Mutating a nanobody against V-type ATP synthase subunit F

Our target was subunit F of a bacterial V-type ATP synthase: MKIFCISDNIDTNIGLRLAGVDGIVVHEREEVLKAIEEARKDKELGILIITRKLAQLVPEVIDELKLSASLPLVVEIPDRHLKKDEDNDYITRYVRDSIGIKV

Our binder started as this nanobody: EVQLLESGGGEVQPGGSLRLSCAASGFTFGIFALSWYRQAPGKQREWVSTINVLGRTKYAESVKGRFTISRDNAKNTLYLQMSSLRAEDTAVYYCARGITMGLTTRESDYDVWGQGTLVTVKP

Backbone model:
């Protein structure tokens, strides 16, 4: 099962990359749409993580994904600025607790 | 795992041509901007060319008109077609994956790097 992260800041991307989760940093609605479109082409993608700020740029797509019977599962995470390596565990723990899988 | 692997380097005469390839694996190739960098002996690594997710390109002034960057998303491969090669083009060439979709030339904006392939232009 693959996990991919779409975030609006480098700190979130770095934090998840240290936990083994690949991702991309985007800022505009069109970039978010492109990232989601390309991620969905990967039929092995099980979980799509997106920061709440970016999810709010594409609410219609997020709603469609959440209502779909197919993968990926969409997980919205808070937008947080990580200052230290020890804060990385917050994002990983948040994902684990929210969806009940090991990350 | 996320990997980039360069190939196609070698020795060439001045004025010659080479095509470098960069095979990507372990990630969704089509959403990342990609670049070539090079490092000549005794010099700092320098940006050569970037291609974004829409296929738009940007080149360092020293290679403009002689090098062509391209990508084949179906094959997960980045290319650099080099022509009119000069002695100053001798370097180890690296491919790199950007953390964004754009035409950035800042080295810190690239998070995955290949091991490099050597290009030698003999006098």
């Amino acid at each position: 099962m693959k996990i991919f992260c779409i975030s609006d800041n480098i700190d979130t991307n770095i934090g998840l990359r240290l936990a083994g989760v690949d991702g991309i940093v985007v800022h505009e609605r069109e970039e978010v749409l492109k990232a989601i479109e390309e991620a969905r082409k990967d039929k092995e993608l099980g979980i799509l993580i997106i920061t709440r700020k970016l999810a709010q740029l594409v609410p219609e797509v997020i709603d469609e994904l959440k209502l779909s019977a197919s993968l990926p599962l969409v997980v919205e995470i808070p937008d947080r600025h990580l200052k230290k390596d020890e804060d990385n565990d917050y994002i990983t723990r948040y994902v684990r607790d929210s969806i009940g899988i090991k990350v | 795992e996320v990997q980039l692997l360069e190939s196609g380097g070698g020795e060439v005469q001045p004025g010659g041509s080479l095509r470098l390839s960069c095979a990507a694996s372990g990630f969704t190739f089509g959403i990342f901007a990609l670049s070539w960098y090079r490092q000549a002996p005794g010099k700092q690594r320098e940006w050569v060319s970037t291609i974004n997710v829409l296929g738009r390109t940007k080149y360092a002034e020293s290679v403009k008109g002689r090098f062509t960057i391209s990508r084949d998303n179906a094959k997960n491969t980045l290319y650099l077609q080099m022509s009119s090669l000069r002695a100053e083009d001798t370097a180890v060439y690296y491919c790199a994956r950007g953390i964004t979709m754009g035409l950035t030339t800042r080295e810190s904006d690239y998070d995955v790097w290949g091991q490099g392939t050597l290009v030698t232009v003999k006098p």

The site centred on the target's strand residues F4, G23, I24 and V25. Around them lay a helix bearing E31, K34, A35 and E38, a loop running from V26 to E28, the loop residue D22, and the helical residues I10 and R17. The nanobody approached mainly with its CDR1 and CDR3 loops. Numbering is sequential along each chain and follows no antibody scheme.

Every structure and outcome was computed rather than measured, with effects judged by comparing predicted interfaces. Each mutant was made from the best design so far, which I'll call the incumbent, and compared with it.

Let's begin in CDR3, with I to G at position 99. The isoleucine had rested against target I10, while its backbone hydrogen-bonded to the backbone of target V25. The mutant was predicted to bind far less avidly than the incumbent, and it could not be placed reliably on the target. Glycine keeps the backbone groups, so the likely cost was lost packing and a floppier loop.

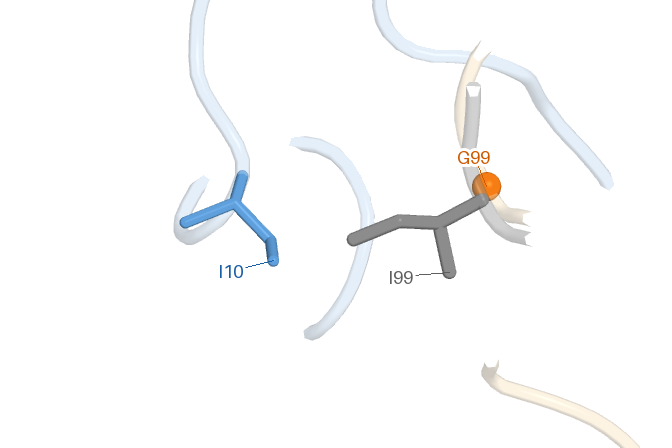
I to G at position 99 beside target I10, with the old side chain gray, the new residue orange and the target blue. Here and below, any dashes link polar atoms that lie close in one sampled model; only those that persist from model to model count as bonds in the text.

Next came M to Y at position 101, also in CDR3. The methionine had nestled among target I24, V26, E31, K34 and A35. Here the prediction was much worse binding, with no dependable arrangement of the complex. A rigid ring probably could not follow the path of a flexible chain between strand and helix.

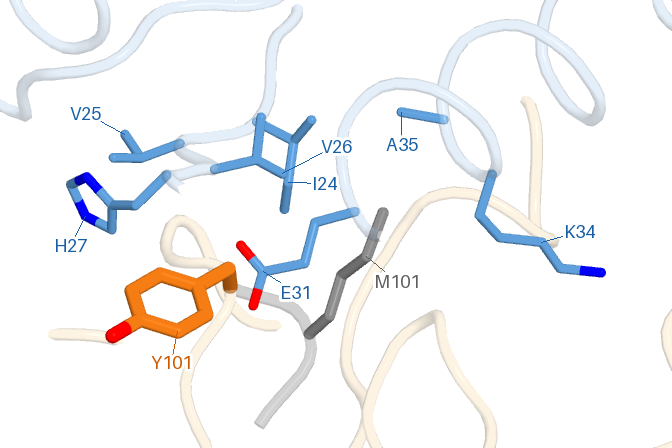
M to Y at position 101, among target I24, V26, E31, K34 and A35.

Next door was G to R at position 102, where the glycine had made no lasting contact. The computed verdict was an improvement over the incumbent. The arginine lay against target H27 and formed salt bridges with E28 and E31, suggesting that a hydrophilic side chain suited this polar edge of the site. This mutant became the incumbent.

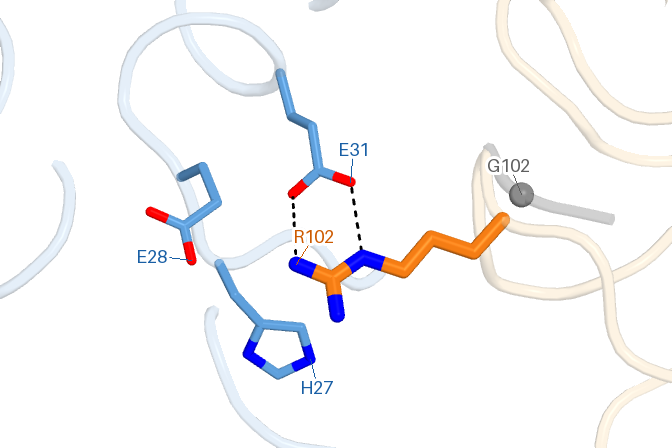
G to R at position 102, with target H27, E28 and E31.

On that background came M to L at position 101, replacing the side chain that joined target I24 and V26 to the helix at E31, K34 and A35. Following this mutation, the modelled complex showed severely impaired binding, and its geometry was uncertain. Leucine is hydrophobic and about methionine's size, but it branches, so shape seemed to matter.

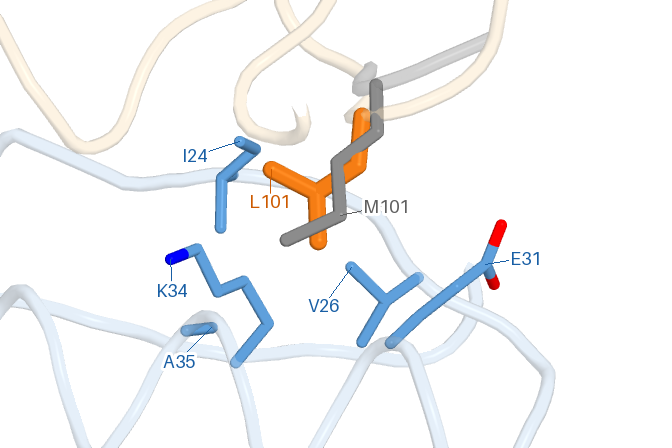
M to L at position 101, surrounded by target I24, V26, E31, K34 and A35.

Over in CDR1, we had F to L at position 32. The ring had covered target F4, G23 and I24. This mutant was expected to show far weaker binding than the incumbent. No trustworthy placement emerged, perhaps because leucine lacked the broad, flat face that can lie over a glycine and meet another aromatic ring.

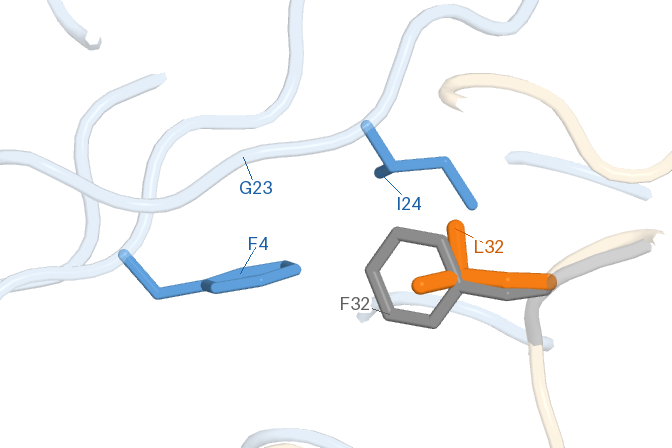
F to L at position 32, opposite target F4, G23 and I24.

In CDR2, L to Y at position 54 replaced a residue with no consistent target partner. The resulting binder was predicted to hold the target more avidly. The tyrosine leaned on target K34, plausibly because a ring makes a good surface for the long hydrocarbon stem of lysine. Y54 joined R102 in the incumbent.

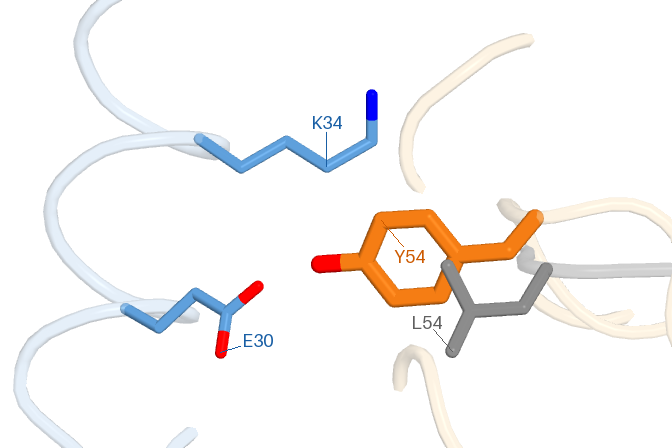
L to Y at position 54, with target E30 and K34.

Back in CDR3, consider R to W at position 97. The arginine had formed a salt bridge with target D22, while sitting near the like charge of target R17. The upshot was far worse predicted binding, without a convincing docked structure. Any relief from repulsion was apparently outweighed by losing the salt bridge, or by the bulk of the ring.

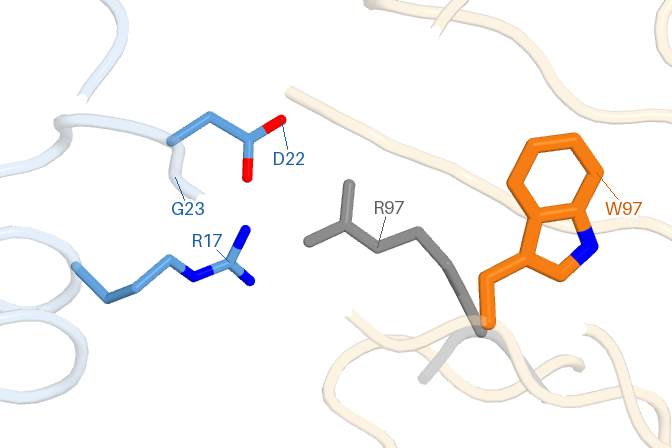
R to W at position 97, laid onto the earlier design's pose, with target R17, D22 and G23.

Then came F to K at position 32, exchanging the ring that met target F4, G23 and I24 for a charged chain. The affinity forecast was a steep decline, and the binder's position was left unresolved. Burying a charge on that nonpolar patch was probably costly, and, as with leucine, the aromatic face was gone.

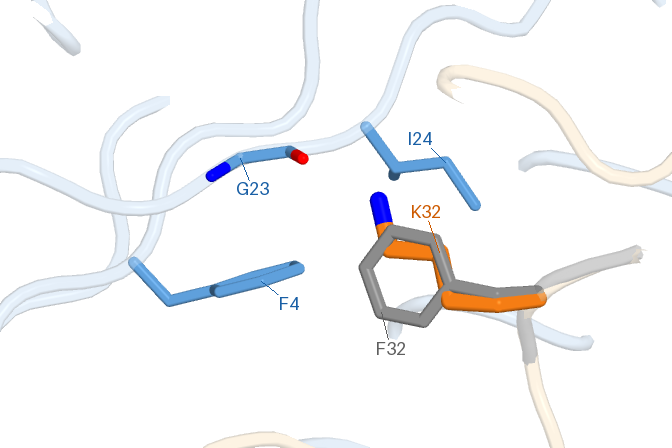
F to K at position 32, overlaid on the earlier design's pose, with target F4, G23 and I24.

With R to F at position 102, the residue replaced had touched target H27 and paired with E28 and E31. After the swap, the complex showed greatly impaired binding in the prediction. The phenylalanine touched only E31. A nonpolar ring was presumably a poor neighbour for carboxylates, which prefer water or polar partners.

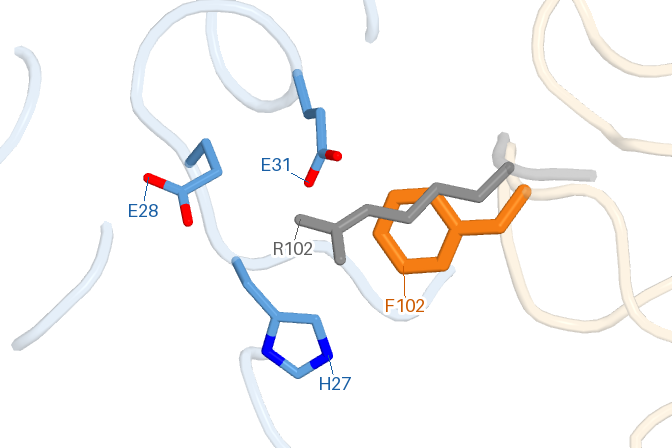
R to F at position 102, near target H27, E28 and E31.

Now take T to R at position 28, in CDR1, where the threonine had rested on target E38. Binding was expected to be on par with the incumbent, which stayed. The arginine made a salt bridge with E38, but also pressed against the positive K41 of the target. Meanwhile, binder F32 lost its contact with target G23, and binder Y54 lost target K34. The gains and losses may simply have cancelled.

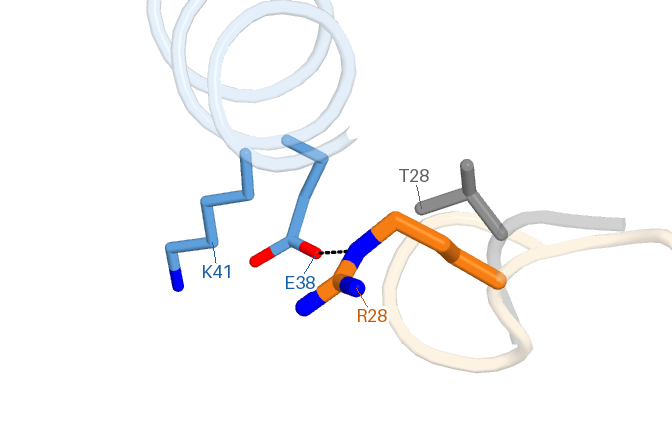
T to R at position 28, with target E38 and K41.

R to D at position 102 reversed the charge of the residue that lay on target H27 and bridged to E28 and E31. This binder was predicted to bind about as avidly as the incumbent, so arginine stayed. The aspartate sat near the like charge of target E31, while binder I31 gained contact with target A35, and binder T100 with target V25. Those gains may have compensated. Either way, the salt bridges looked dispensable, and being hydrophilic may have mattered more than the sign of the charge.

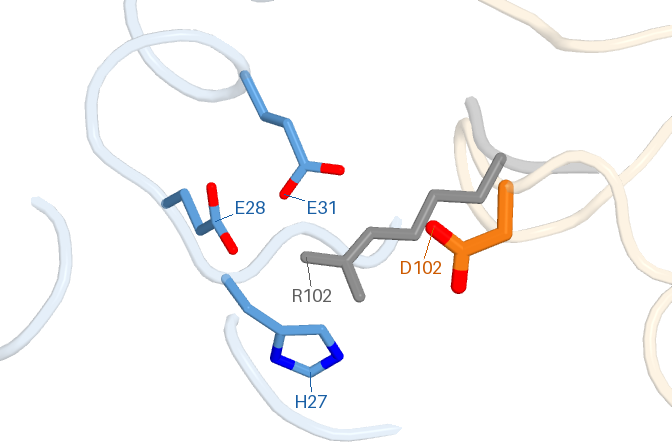
R to D at position 102, alongside target H27, E28 and E31.

M to W at position 101 put the largest side chain where methionine had met target I24, V26, E31, K34 and A35. Here's how that came out: much worse computed binding. The tryptophan reached those same residues, but binder R102 lost its salt bridge with target E31. The contacts alone hardly explained so large a drop, though the ring may have fitted with strain.

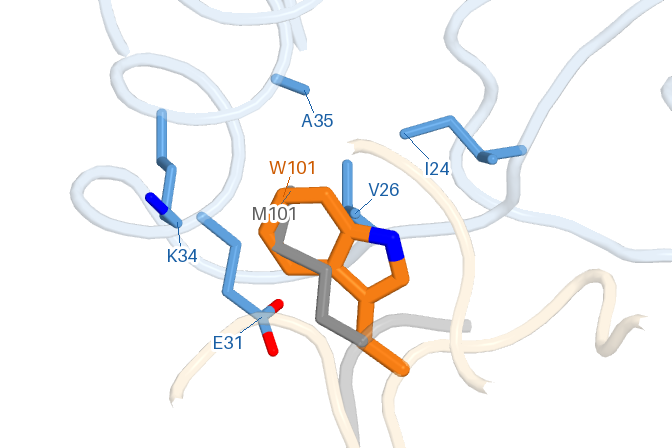
W in place of M at position 101, among target I24, V26, E31, K34 and A35.

I to G at position 99 then came up again, now with Y54 and R102 present. The isoleucine still touched target I10 and paired its backbone with V25. The call on predicted affinity was a sharp decline, and once more the complex was poorly defined. The added contacts elsewhere apparently could not stand in for this anchor.

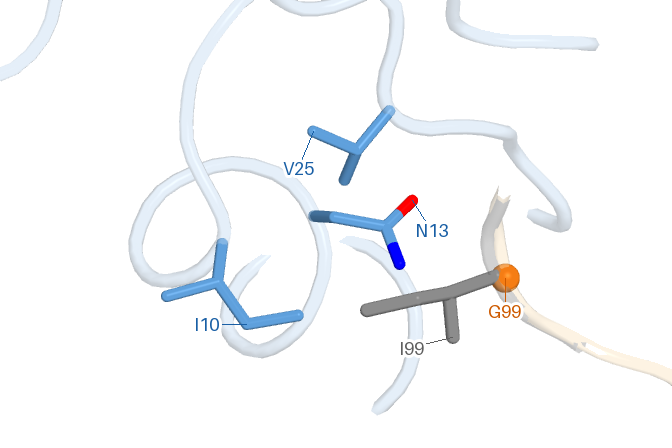
I to G at position 99, with target I10, N13 and V25.

R to H at position 97 replaced the partner of target D22, near R17, with a shorter, mostly neutral residue. Following the mutation, modelled binding was badly impaired. The histidine made no stable target contact. Binder F27 picked up target F4, binder T100 hydrogen-bonded to the backbone of target V25, and binder D111 no longer sat close to target D22. None of that sufficed, which again pointed to the arginine's salt bridge.

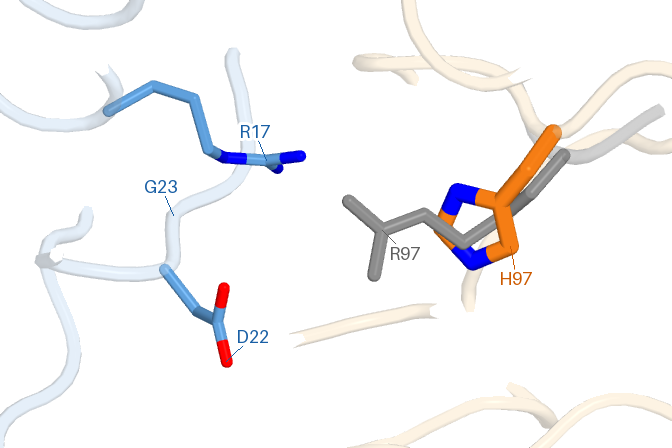
R to H at position 97, with target R17, D22 and G23.

At the end of CDR3 we had V to Y at position 112, where the valine had only grazed target R17. The mutant was expected to bind about as well as the incumbent, and it was not kept. The tyrosine merely brushed R17 and D22, so this position seemed too peripheral for the extra bulk to count.

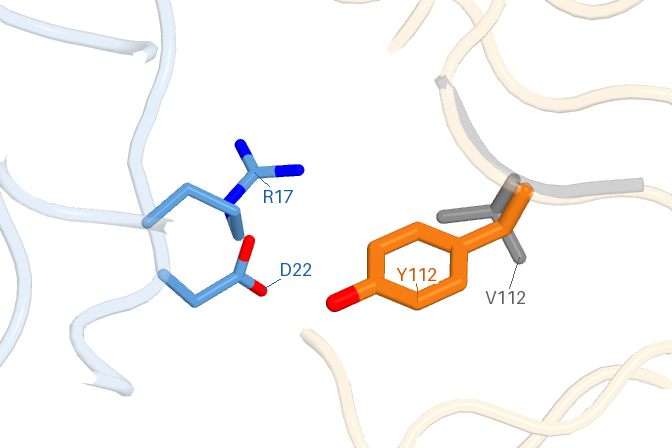
V to Y at position 112, near target R17 and D22.

In CDR1, G to Y at position 30 added a side chain where glycine had just skimmed target K34. The mutant was predicted to bind far less avidly. The tyrosine lay against target E38 and hydrogen-bonded to it, and binder T100 gained a hydrogen bond to the backbone of target V25. However, binder Y54 came away from target K34. The large ring may have crowded its neighbours.

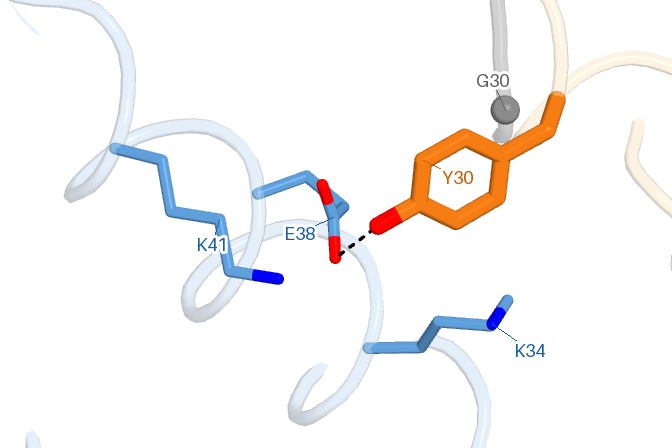
G to Y at position 30, with target K34, E38 and K41.

M to T at position 101 shortened the side chain lodged among target I24, V26, E31, K34 and A35. The story here was far worse predicted binding. The threonine made only glancing contact with target I24, V25, V26 and E31. Binder T100 gained a hydrogen bond to the V25 backbone and binder R102 settled against E31, but binder T28 lost target E38. Threonine was probably too short to fill the pocket.

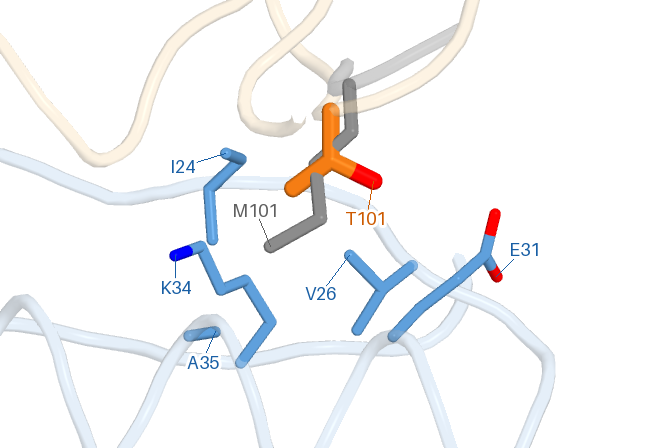
M to T at position 101, facing target I24, V26, E31, K34 and A35.

G to S at position 30 gave a hydroxyl to the residue that had lightly touched target K34. The computed affinity marked an improvement. The serine hydrogen-bonded to target E38, and binder I31 gained contact with target A35. Tyrosine had also bonded to E38, so serine's advantage was probably its small size, which left binder Y54 on K34. S30 was carried forward.

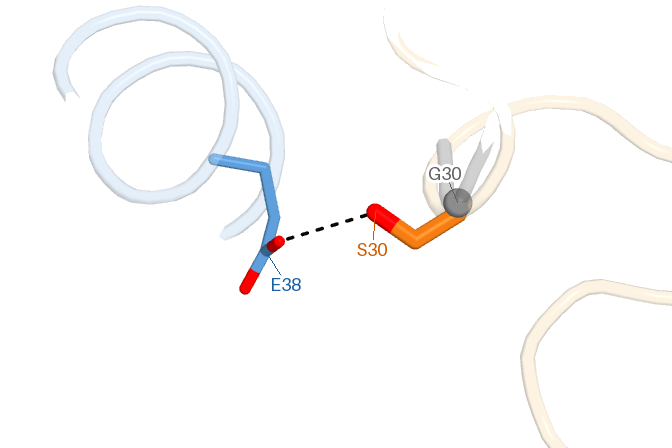
G to S at position 30, beside target E38.

R to P at position 102 replaced an arginine that, in this incumbent, lay on target H27 and paired with E31. With proline there, the complex showed heavily impaired predicted binding. The proline scarcely reached E31. It offered no polar side chain, and its ring may also have constrained the loop next to binder M101.

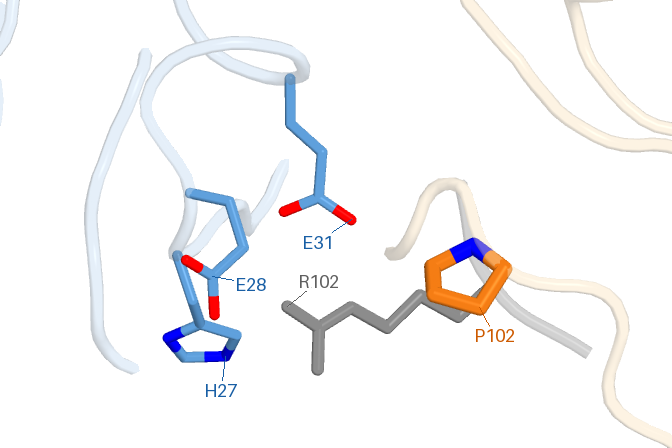
R to P at position 102, with target H27, E28 and E31.

So the best design overall combined G to S at position 30, L to Y at position 54 and G to R at position 102. It was predicted to bind far better than the start, and its interface was modelled with confidence.

Here is its sequence: EVQLLESGGGEVQPGGSLRLSCAASGFTFSIFALSWYRQAPGKQREWVSTINVYGRTKYAESVKGRFTISRDNAKNTLYLQMSSLRAEDTAVYYCARGITMRLTTRESDYDVWGQGTLVTVKP

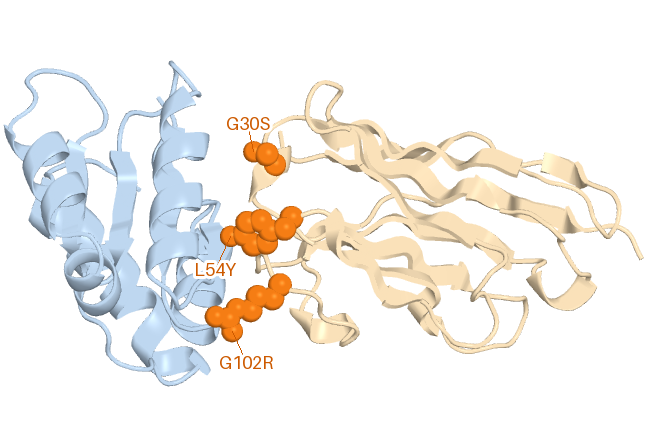
The whole final complex, with the target pale blue, the binder pale orange and the side chains that differ from the start as orange spheres.

What, then, did this target want? The predictions favored a closely fitted hydrophobic core on the binder: slender, unbranched M101 between strand and helix, aromatic F32 over target F4, G23 and I24, and I99 against target I10, its backbone paired with V25. They also favored the long, positive R97 opposite target D22. Binder I31 added packing and binder D111 paired with target R17, though neither was varied.

Around that core, the predictions favored a small hydrogen-bonding residue at binder position 30 for target E38, a tyrosine at 54 for target K34, and a charged residue at 102, where arginine and aspartate fared alike. The things to avoid were rings or branching at 101, glycine at 99, loss of the ring at 32 or the arginine at 97, bulk at 30, and phenylalanine or proline at 102.